Side-chain substitutions in a nanobody against a Capnocytophaga DUF4286 protein

The target is a DUF4286 domain-containing protein from Capnocytophaga.

Target sequence: MKYIYNLTYHIEEEVYPLWQEWIASRLEPLLRQSKCSAAKLLQIHTDALGSKAFGVQYEAEKEEDIVHFQEVVEAPHRKELFLQFGEKVLIFGTLLTVEKEWKR

Starting nanobody, numbered sequentially along the chain: EVQLVESGGGLVQAGGSLRLSCAASGFDFSYSSMGWYRQAPGKQRVVVASIDASGQTFYPDSVKGRFTISRDNAKNTVYLQMNSLKPEDTAVYYCAKRNAFDPSEIHWGQGTQVTVSS

Predicted complex (target, then binder):
């Protein structure tokens, strides 16, 4: 069973350049501290003015590796994010399961 | 038709407690980030609690330890337990949802008045 844990960031425009620099050096270490096998950074295209949205998707074979990520890796990351940006950057976690996959 | 219906507001003395409820319908509740916001007269609407689809919560320091958000996915309901209430907590409280994959999309309830007297 393949799991995807999606972390969505909502970033107010005024802090976006600072958040972009801040997050750039942190994503690879977050994956390295985890038992996840891969990560992707995705920009979420919206019509919103005044904000940017990104998703980081972590892949794992076992649900327990997602739970480990949440407790050991994500919890300190959320704390650091809040200390740096307060309420100007929001973060949301969503667990997904890959039901089917097709390739051409 | 997204509907968010708040209840449980009212008048309470300082030090008291209230429990707010928000009944949700018209969307996939289990994939949504839910939150409680408040707006005092002349102030901006600000978050006081949130809970994402994974069950993780957030509280600003002004309410941490006093307020608790929870969700019941079987009942499509989110709750806010408010303890040790202060006059500064007087505001209209709004239930809100955000889409986890379009987080700039936010939907609001109509609000419920909470008044905390000295």
């Amino acid at each position: 069973m393949k799991y995807i844990y999606n972390l969505t960031y909502h970033i107010e425009e005024e802090v976006y350049p600072l958040w972009q620099e801040w997050i750039a050096s942190r994503l690879e270490p977050l994956l390295r501290q985890s038992k996840c096998s891969a990560a992707k950074l995705l920009q979420i295209h919206t019509d919103a003015l005044g904000s940017k949205a990104f998703g980081v998707q972590y892949e794992a074979e076992k649900e327990e590796d997602i739970v480990h990520f949440q407790e050991v890796v994500e919890a300190p990351h959320r704390k650091e994010l809040f200390l740096q940006f307060g309420e100007k950057v929001l973060i949301f976690g969503t667990l997904l399961t890959v039901e089917k996959e097709w390739k051409r | 038709e997204v509907q968010l219906v708040e209840s449980g507001g009212g008048l309470v003395q300082a030090g008291g407690s209230l429990r707010l409820s928000c009944a949700a319908s018209g969307f996939d509740f289990s994939y949504s980030s839910m939150g409680w916001y408040r707006q005092a007269p002349g102030k901006q609407r600000v978050v006081v609690a949130s809970i994402d689809a994974s069950g993780q919560t957030f509280y600003p320091d002004s309410v941490k330890g006093r307020f608790t958000i929870s969700r019941d996915n079987a009942k499509n309901t989110v709750y806010l337990q408010m303890n040790s209430l202060k006059p500064e907590d007087t505001a209209v409280y709004y239930c809100a949802k955000r889409n986890a994959f379009d987080p700039s999309e936010i939907h609001w309830g109509q609000g419920t008045q909470v008044t905390v007297s000295s």

All structures and effects described here are computed predictions, and none has been confirmed by experiment.

The first step is Gln56→Tyr + Arg98→Asn. Carrying this pair, the binder is predicted to bind less well than its parent, the best design so far. In the parent, Gln56 in CDR2 hydrogen-bonds to target Glu74 and lies against target Arg78, while Arg98 in CDR3 rests on target Leu90 and Phe92. The variant has no reliable placement on the target, so its contacts are unknown. Tyrosine may fit the polar site poorly, or asparagine may be too short to reach the hydrophobic one, but the two effects cannot be separated. The starting design remains the parent.

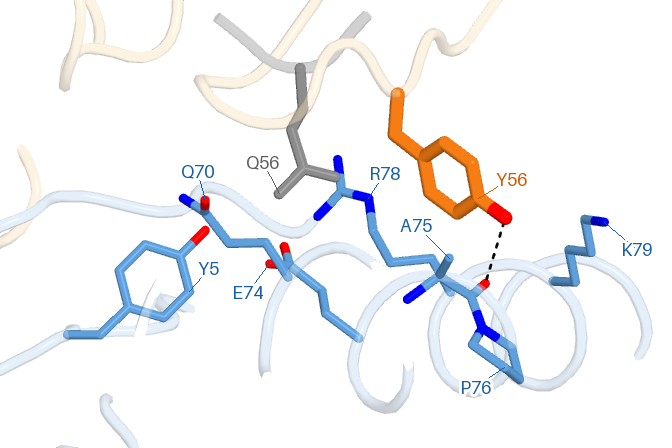
Gln56→Tyr near target Glu74 and Arg78, with the old side chain in gray, the new one in orange and target residues in blue. These views use one predicted model apiece and draw its polar contacts as dashes; the text follows the consensus of the predictions, so the two can differ.

Once Ala100→Pro + Ile106→Pro is made in CDR3, the modelled interaction is greatly strengthened. Pro100 keeps the backbone hydrogen bond that alanine makes to target Thr8 and adds packing against target Phe92 and Thr94. Position 106 has no lasting contact with the target as either residue. Proline offers a nonpolar ring and restricts the backbone, so better packing and a stiffer loop may both contribute, although neither substitution can be credited alone. Both are carried forward.

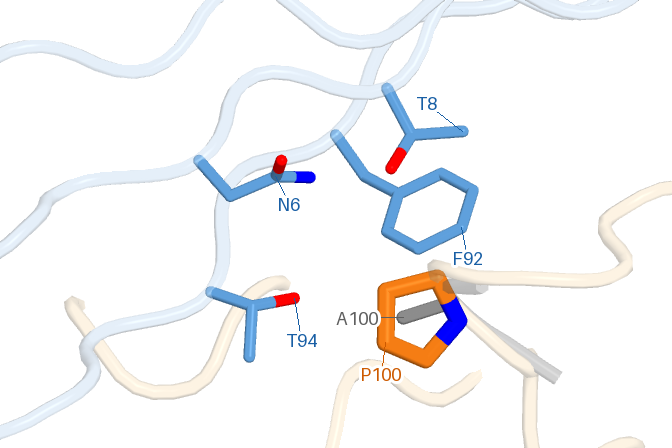
Ala100→Pro with target Thr8, Phe92 and Thr94.

The predicted effect of Phe58→Ile, in CDR2, is detrimental. The phenylalanine ring lies against target Phe82 and Leu90, whereas isoleucine only grazes target Arg78 and Ile91. The binder's Asp52 also loses its contact with target Phe92. Hydrophobicity alone seems insufficient here, probably because a shorter, branched side chain cannot cover the same surface as the ring. Phe58 stays.

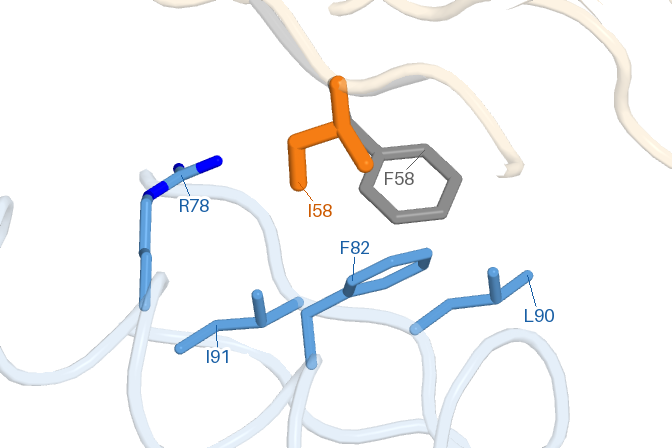
Phe58→Ile among target Arg78, Phe82, Leu90 and Ile91.

What Asp52→Leu + Arg98→Glu produces is much weaker predicted binding. In the parent, Asp52 in CDR2 forms a salt bridge with target Arg78, hydrogen-bonds to the backbone of target Gly93 and touches target Phe92, although it sits near the like charge of target Glu74. The binder's Arg98 also leans on that phenylalanine. No dependable complex emerges for the variant. Leucine can make neither polar interaction, and glutamate reverses the charge at position 98, so either could do harm. The pair is discarded.

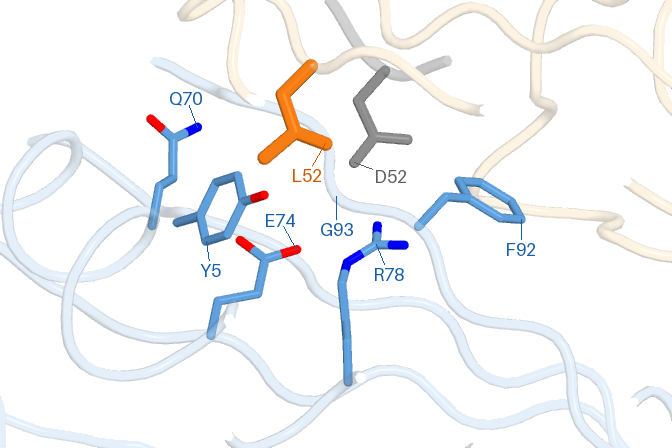
Asp52→Leu with target Glu74, Arg78, Phe92 and Gly93.

Taken alone, Arg98→Glu amounts to a large setback in computed binding. Glutamate still lies against target Phe92, as arginine does, but the binder's Asp52 loses its contact with that ring. So small a change in contacts does not fully explain the result. The positive charge or the length of arginine may matter, and the asparagine of the first step also lacks both. This substitution could account for much of the preceding loss, and the parent keeps Arg98.

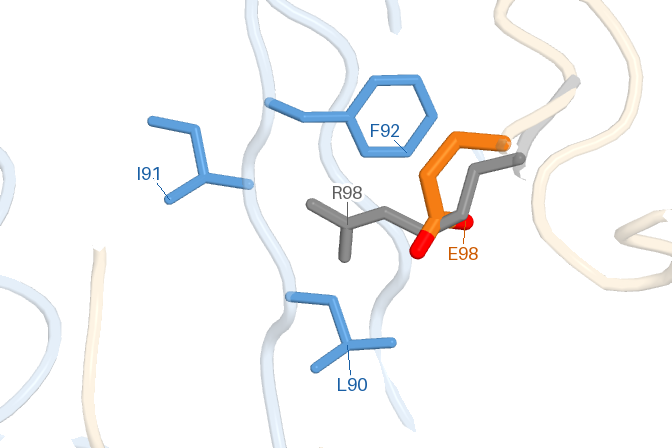
Arg98→Glu beside target Leu90, Ile91 and Phe92.

With Pro100→Thr, the binder is expected to bind the target less readily. Threonine retains the backbone hydrogen bond to target Thr8 and the packing against target Thr94, and even adds a hydrogen bond to the latter. It gives up the contact with target Phe92, however, along with proline's restraint on the loop. An extra hydrogen bond, which must compete with water, apparently does not repay these losses. Pro100 is retained.

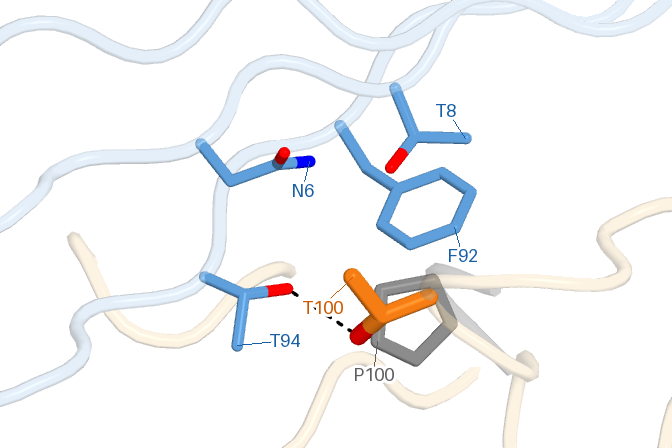
Pro100→Thr with target Asn6, Thr8, Phe92 and Thr94.

Carrying Pro100→Glu + Phe101→Ile, the binder is severely impaired in predicted binding. The parent's Pro100 engages target Thr8, Phe92 and Thr94, while its Phe101 only brushes target Asn6, Ile44, Gln57 and Leu96. The variant cannot be placed with confidence. A flexible, charged glutamate is plausibly a poor match for this uncharged patch of strand, but removal of the neighboring aromatic ring may contribute too. Neither substitution is kept.

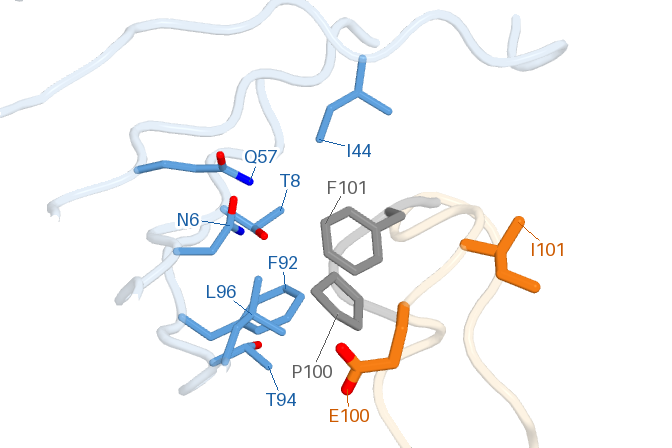
Pro100→Glu + Phe101→Ile laid onto the parent's pose, with target Thr8, Phe92, Thr94 and Leu96.

Once Asp52→Val is made, the modelled interaction is badly undermined, and the binder no longer has a well-defined position on the target. Valine is close to aspartate in size, but its side chain can neither pair with target Arg78 nor hydrogen-bond to the backbone of target Gly93. This single substitution suggests that those polar interactions are worth more than any repulsion from target Glu74. Asp52 stays.

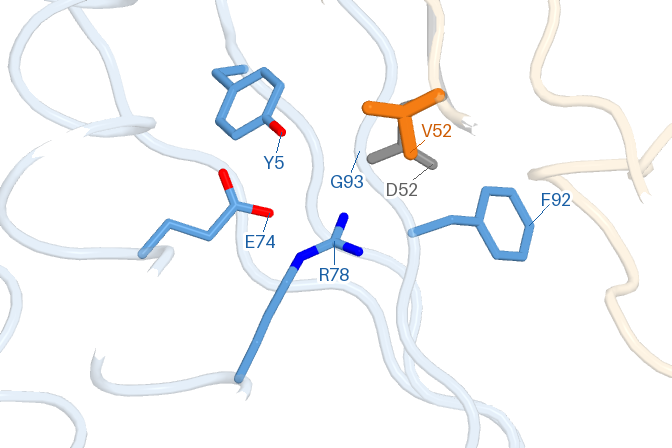
Asp52→Val laid onto the parent's pose, near target Glu74, Arg78 and Gly93.

The effect of Ser33→Ala, in CDR1, is predicted to be favorable. Both residues sit against target Phe92, and elsewhere the binder's Phe58 loses its contact with target Phe82, so the contacts offer no clear explanation. One possibility is that a methyl group suits the aromatic surface better than a hydroxyl, which is costly to bury without a partner. Ala33 becomes part of the parent.

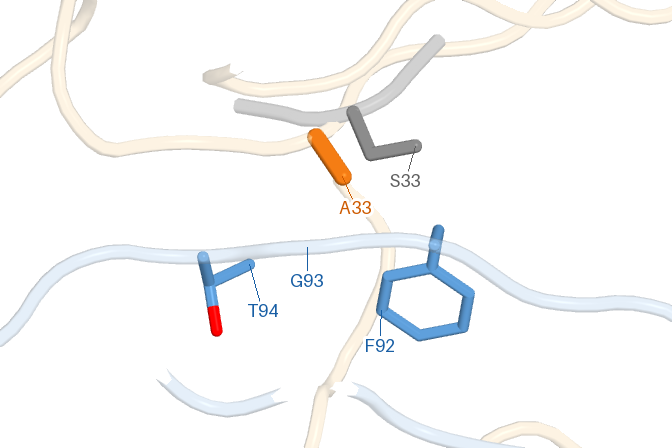
Ser33→Ala beside target Phe92, Gly93 and Thr94.

What Tyr31→Arg produces, also in CDR1, is far weaker computed binding. Tyrosine lies against target Leu95 and Thr97, and its backbone hydrogen-bonds to that of the leucine. Arginine holds no stable contact. In CDR2, Ala53 loses its backbone hydrogen bond to target Gly93, Asp52 its packing on the same glycine, and Ser54 its contact with target Gln70. The binder's Val47, Phe58 and Pro60 gain contacts with target Leu90, Phe82 and Glu87, respectively, but these do not compensate. The tyrosine probably helps hold both loops along the target strand, and it is retained.

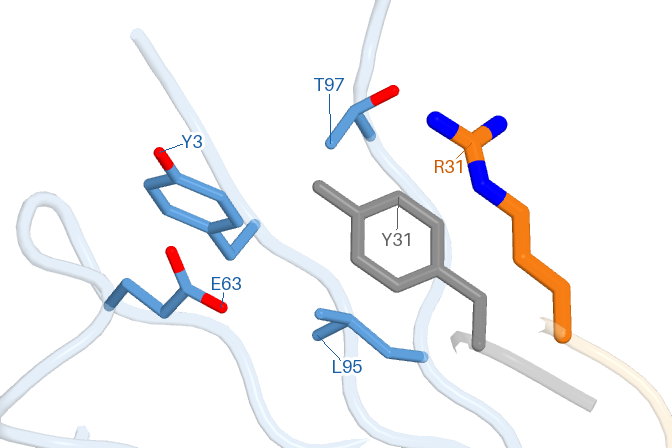
Tyr31→Arg with target Tyr3, Glu63, Leu95 and Thr97.

The next step, Tyr31→Lys + Asp52→Tyr, is a large predicted setback and yields no trustworthy bound structure. Lysine removes the ring that covers target Leu95 and Thr97, while tyrosine puts a bulky, neutral group in place of the charged partner of target Arg78. Their shares of the loss are unknown, but the result agrees with the single substitutions at both positions. The parent is unchanged.

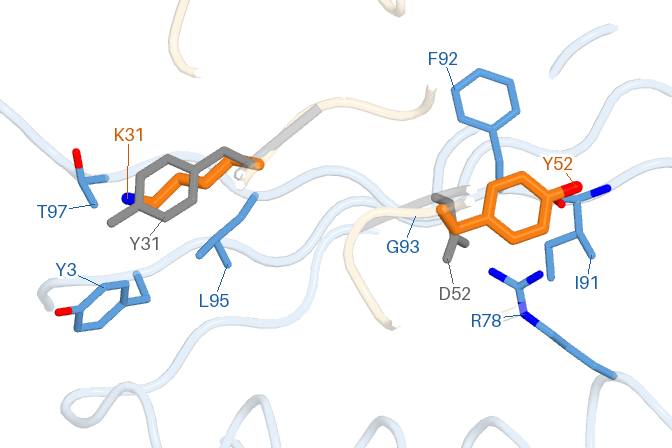
Tyr31→Lys + Asp52→Tyr laid onto the parent's pose, with target Arg78, Gly93, Leu95 and Thr97.

With Tyr59→Trp + Ser104→Lys, the binder is predicted to engage the target less readily. Position 59 in CDR2 makes only glancing contact with target Glu87 with either ring. In CDR3, Ser104 just reaches target Ala48, whereas lysine packs against both that residue and target His10. The added contact does not explain the decline, which might reflect the cost of confining a lysine or of accommodating a tryptophan. Both substitutions are dropped.

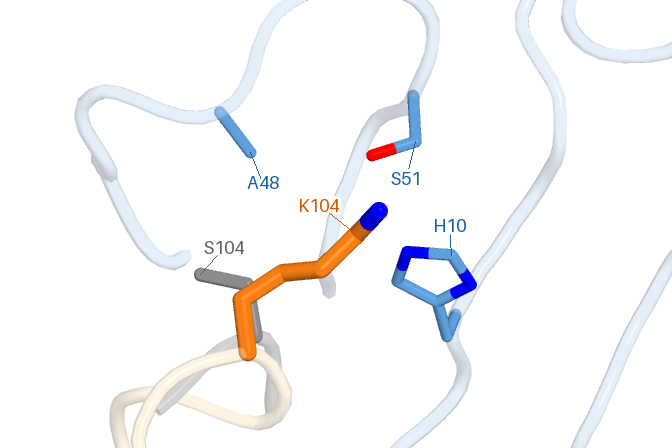
Ser104→Lys near target His10, Ala48 and Ser51.

Carrying Asp28→Thr in CDR1, the binder improves on its parent in predicted binding. Neither residue makes a persistent contact with the target, so the gain has no direct explanation at the interface. Removing a negative charge or altering the loop's preferred shape could act from a distance. Thr28 is carried forward.

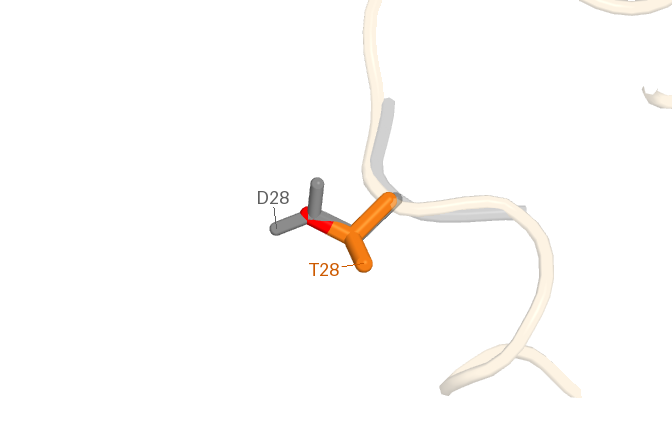
Asp28→Thr, with no target residue close enough to be drawn.

Once Pro100→Asn + Ser104→Tyr is made, the computed interaction is sharply weakened. In the current parent, Pro100 hydrogen-bonds through its backbone to target Thr8 and rests on target Thr94, while Ser104 skims target Ala48. How the variant would sit is uncertain. Loss of the rigid ring is a plausible cause, consistent with the other replacements of Pro100, though the bulk of Tyr104 could also interfere. The pair is set aside.

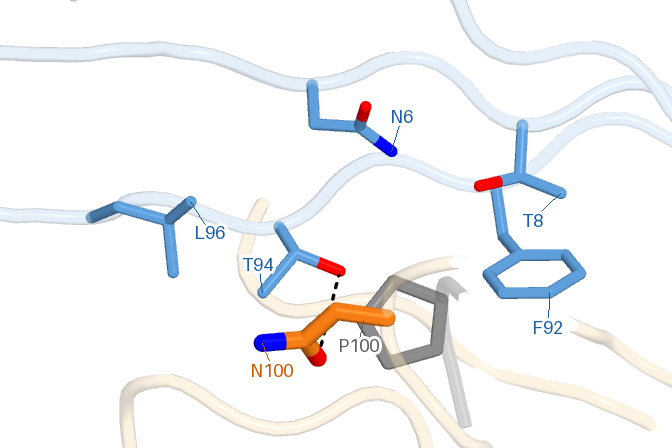
Pro100→Asn with target Thr8, Phe92 and Thr94.

The effect of Asn99→Phe, in CDR3, on modelled binding is strongly detrimental. Asparagine touches target Phe92 only lightly, and phenylalanine finds no steady contact at all. The binder shifts on the target, and its Ala53 loses packing against target Thr94. Asn99 may therefore serve mainly to shape the binder's own surface, in a space that a large ring disrupts. The asparagine stays.

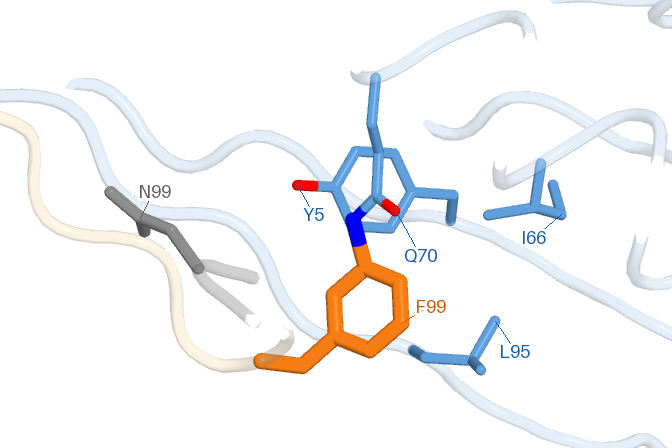
Asn99→Phe, with the parent laid onto the variant's pose and target Tyr5, Ile66, Gln70 and Leu95 drawn.

What Asn99→Ile produces is weaker predicted binding, though the loss is smaller than with phenylalanine. Isoleucine keeps the same faint contact with target Phe92, so the contacts do not account for the change. Together, the two substitutions suggest that the loop prefers a small polar residue here to a larger hydrophobic one. Asn99 is again retained.

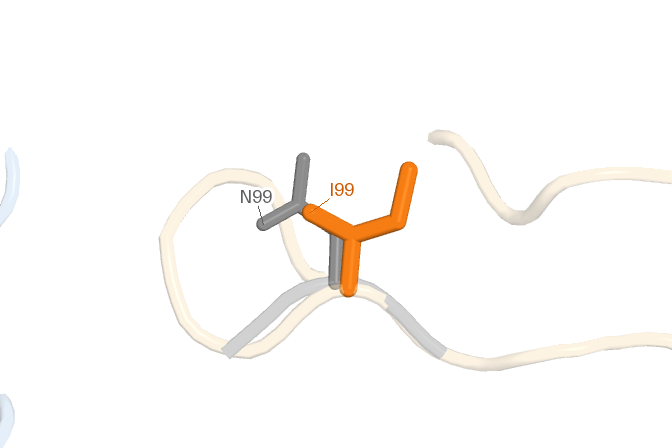
Asn99→Ile, with no target residue near enough to be shown.

The best design of the series carries Asp28→Thr + Ser33→Ala + Ala100→Pro + Ile106→Pro. It is predicted to bind far better than the starting nanobody, and its interface is modelled with confidence.

Final sequence: EVQLVESGGGLVQAGGSLRLSCAASGFTFSYSAMGWYRQAPGKQRVVVASIDASGQTFYPDSVKGRFTISRDNAKNTVYLQMNSLKPEDTAVYYCAKRNPFDPSEPHWGQGTQVTVSS

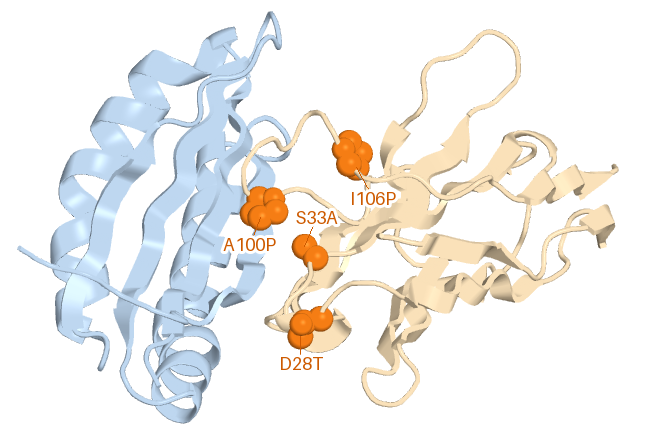
The whole final complex, with the target in pale blue, the binder in pale orange and the side chains that differ from the start as orange spheres.

The predictions favor a binder that follows the target strand from Phe92 to Thr97, pairing the backbones of its own Tyr31 and Ala53 with target Leu95 and Gly93. They favor an aromatic side chain at binder position 31 to cover target Leu95 and Thr97, another at 58 beside target Leu90, and an aspartate at 52 to pair with target Arg78. Target Phe92 is the center of the packing, surrounded by the binder's Ala33, Asp52, Arg98 and Pro103. There, a small nonpolar residue is preferred at 33 and a long, positive one at 98. In CDR3, asparagine at 99 and proline at 100 fare best among the residues tried. Away from the interface, threonine is preferred to aspartate at 28, while the separate value of Pro106 is unknown.

The changes to avoid, on these predictions, are a hydrophobic residue at 52 or 99, a negative charge at 98, a basic residue at 31, and loss of the ring at 58 or 100. Added contacts are no assurance of stronger predicted binding, particularly when they come at the expense of those along the target strand.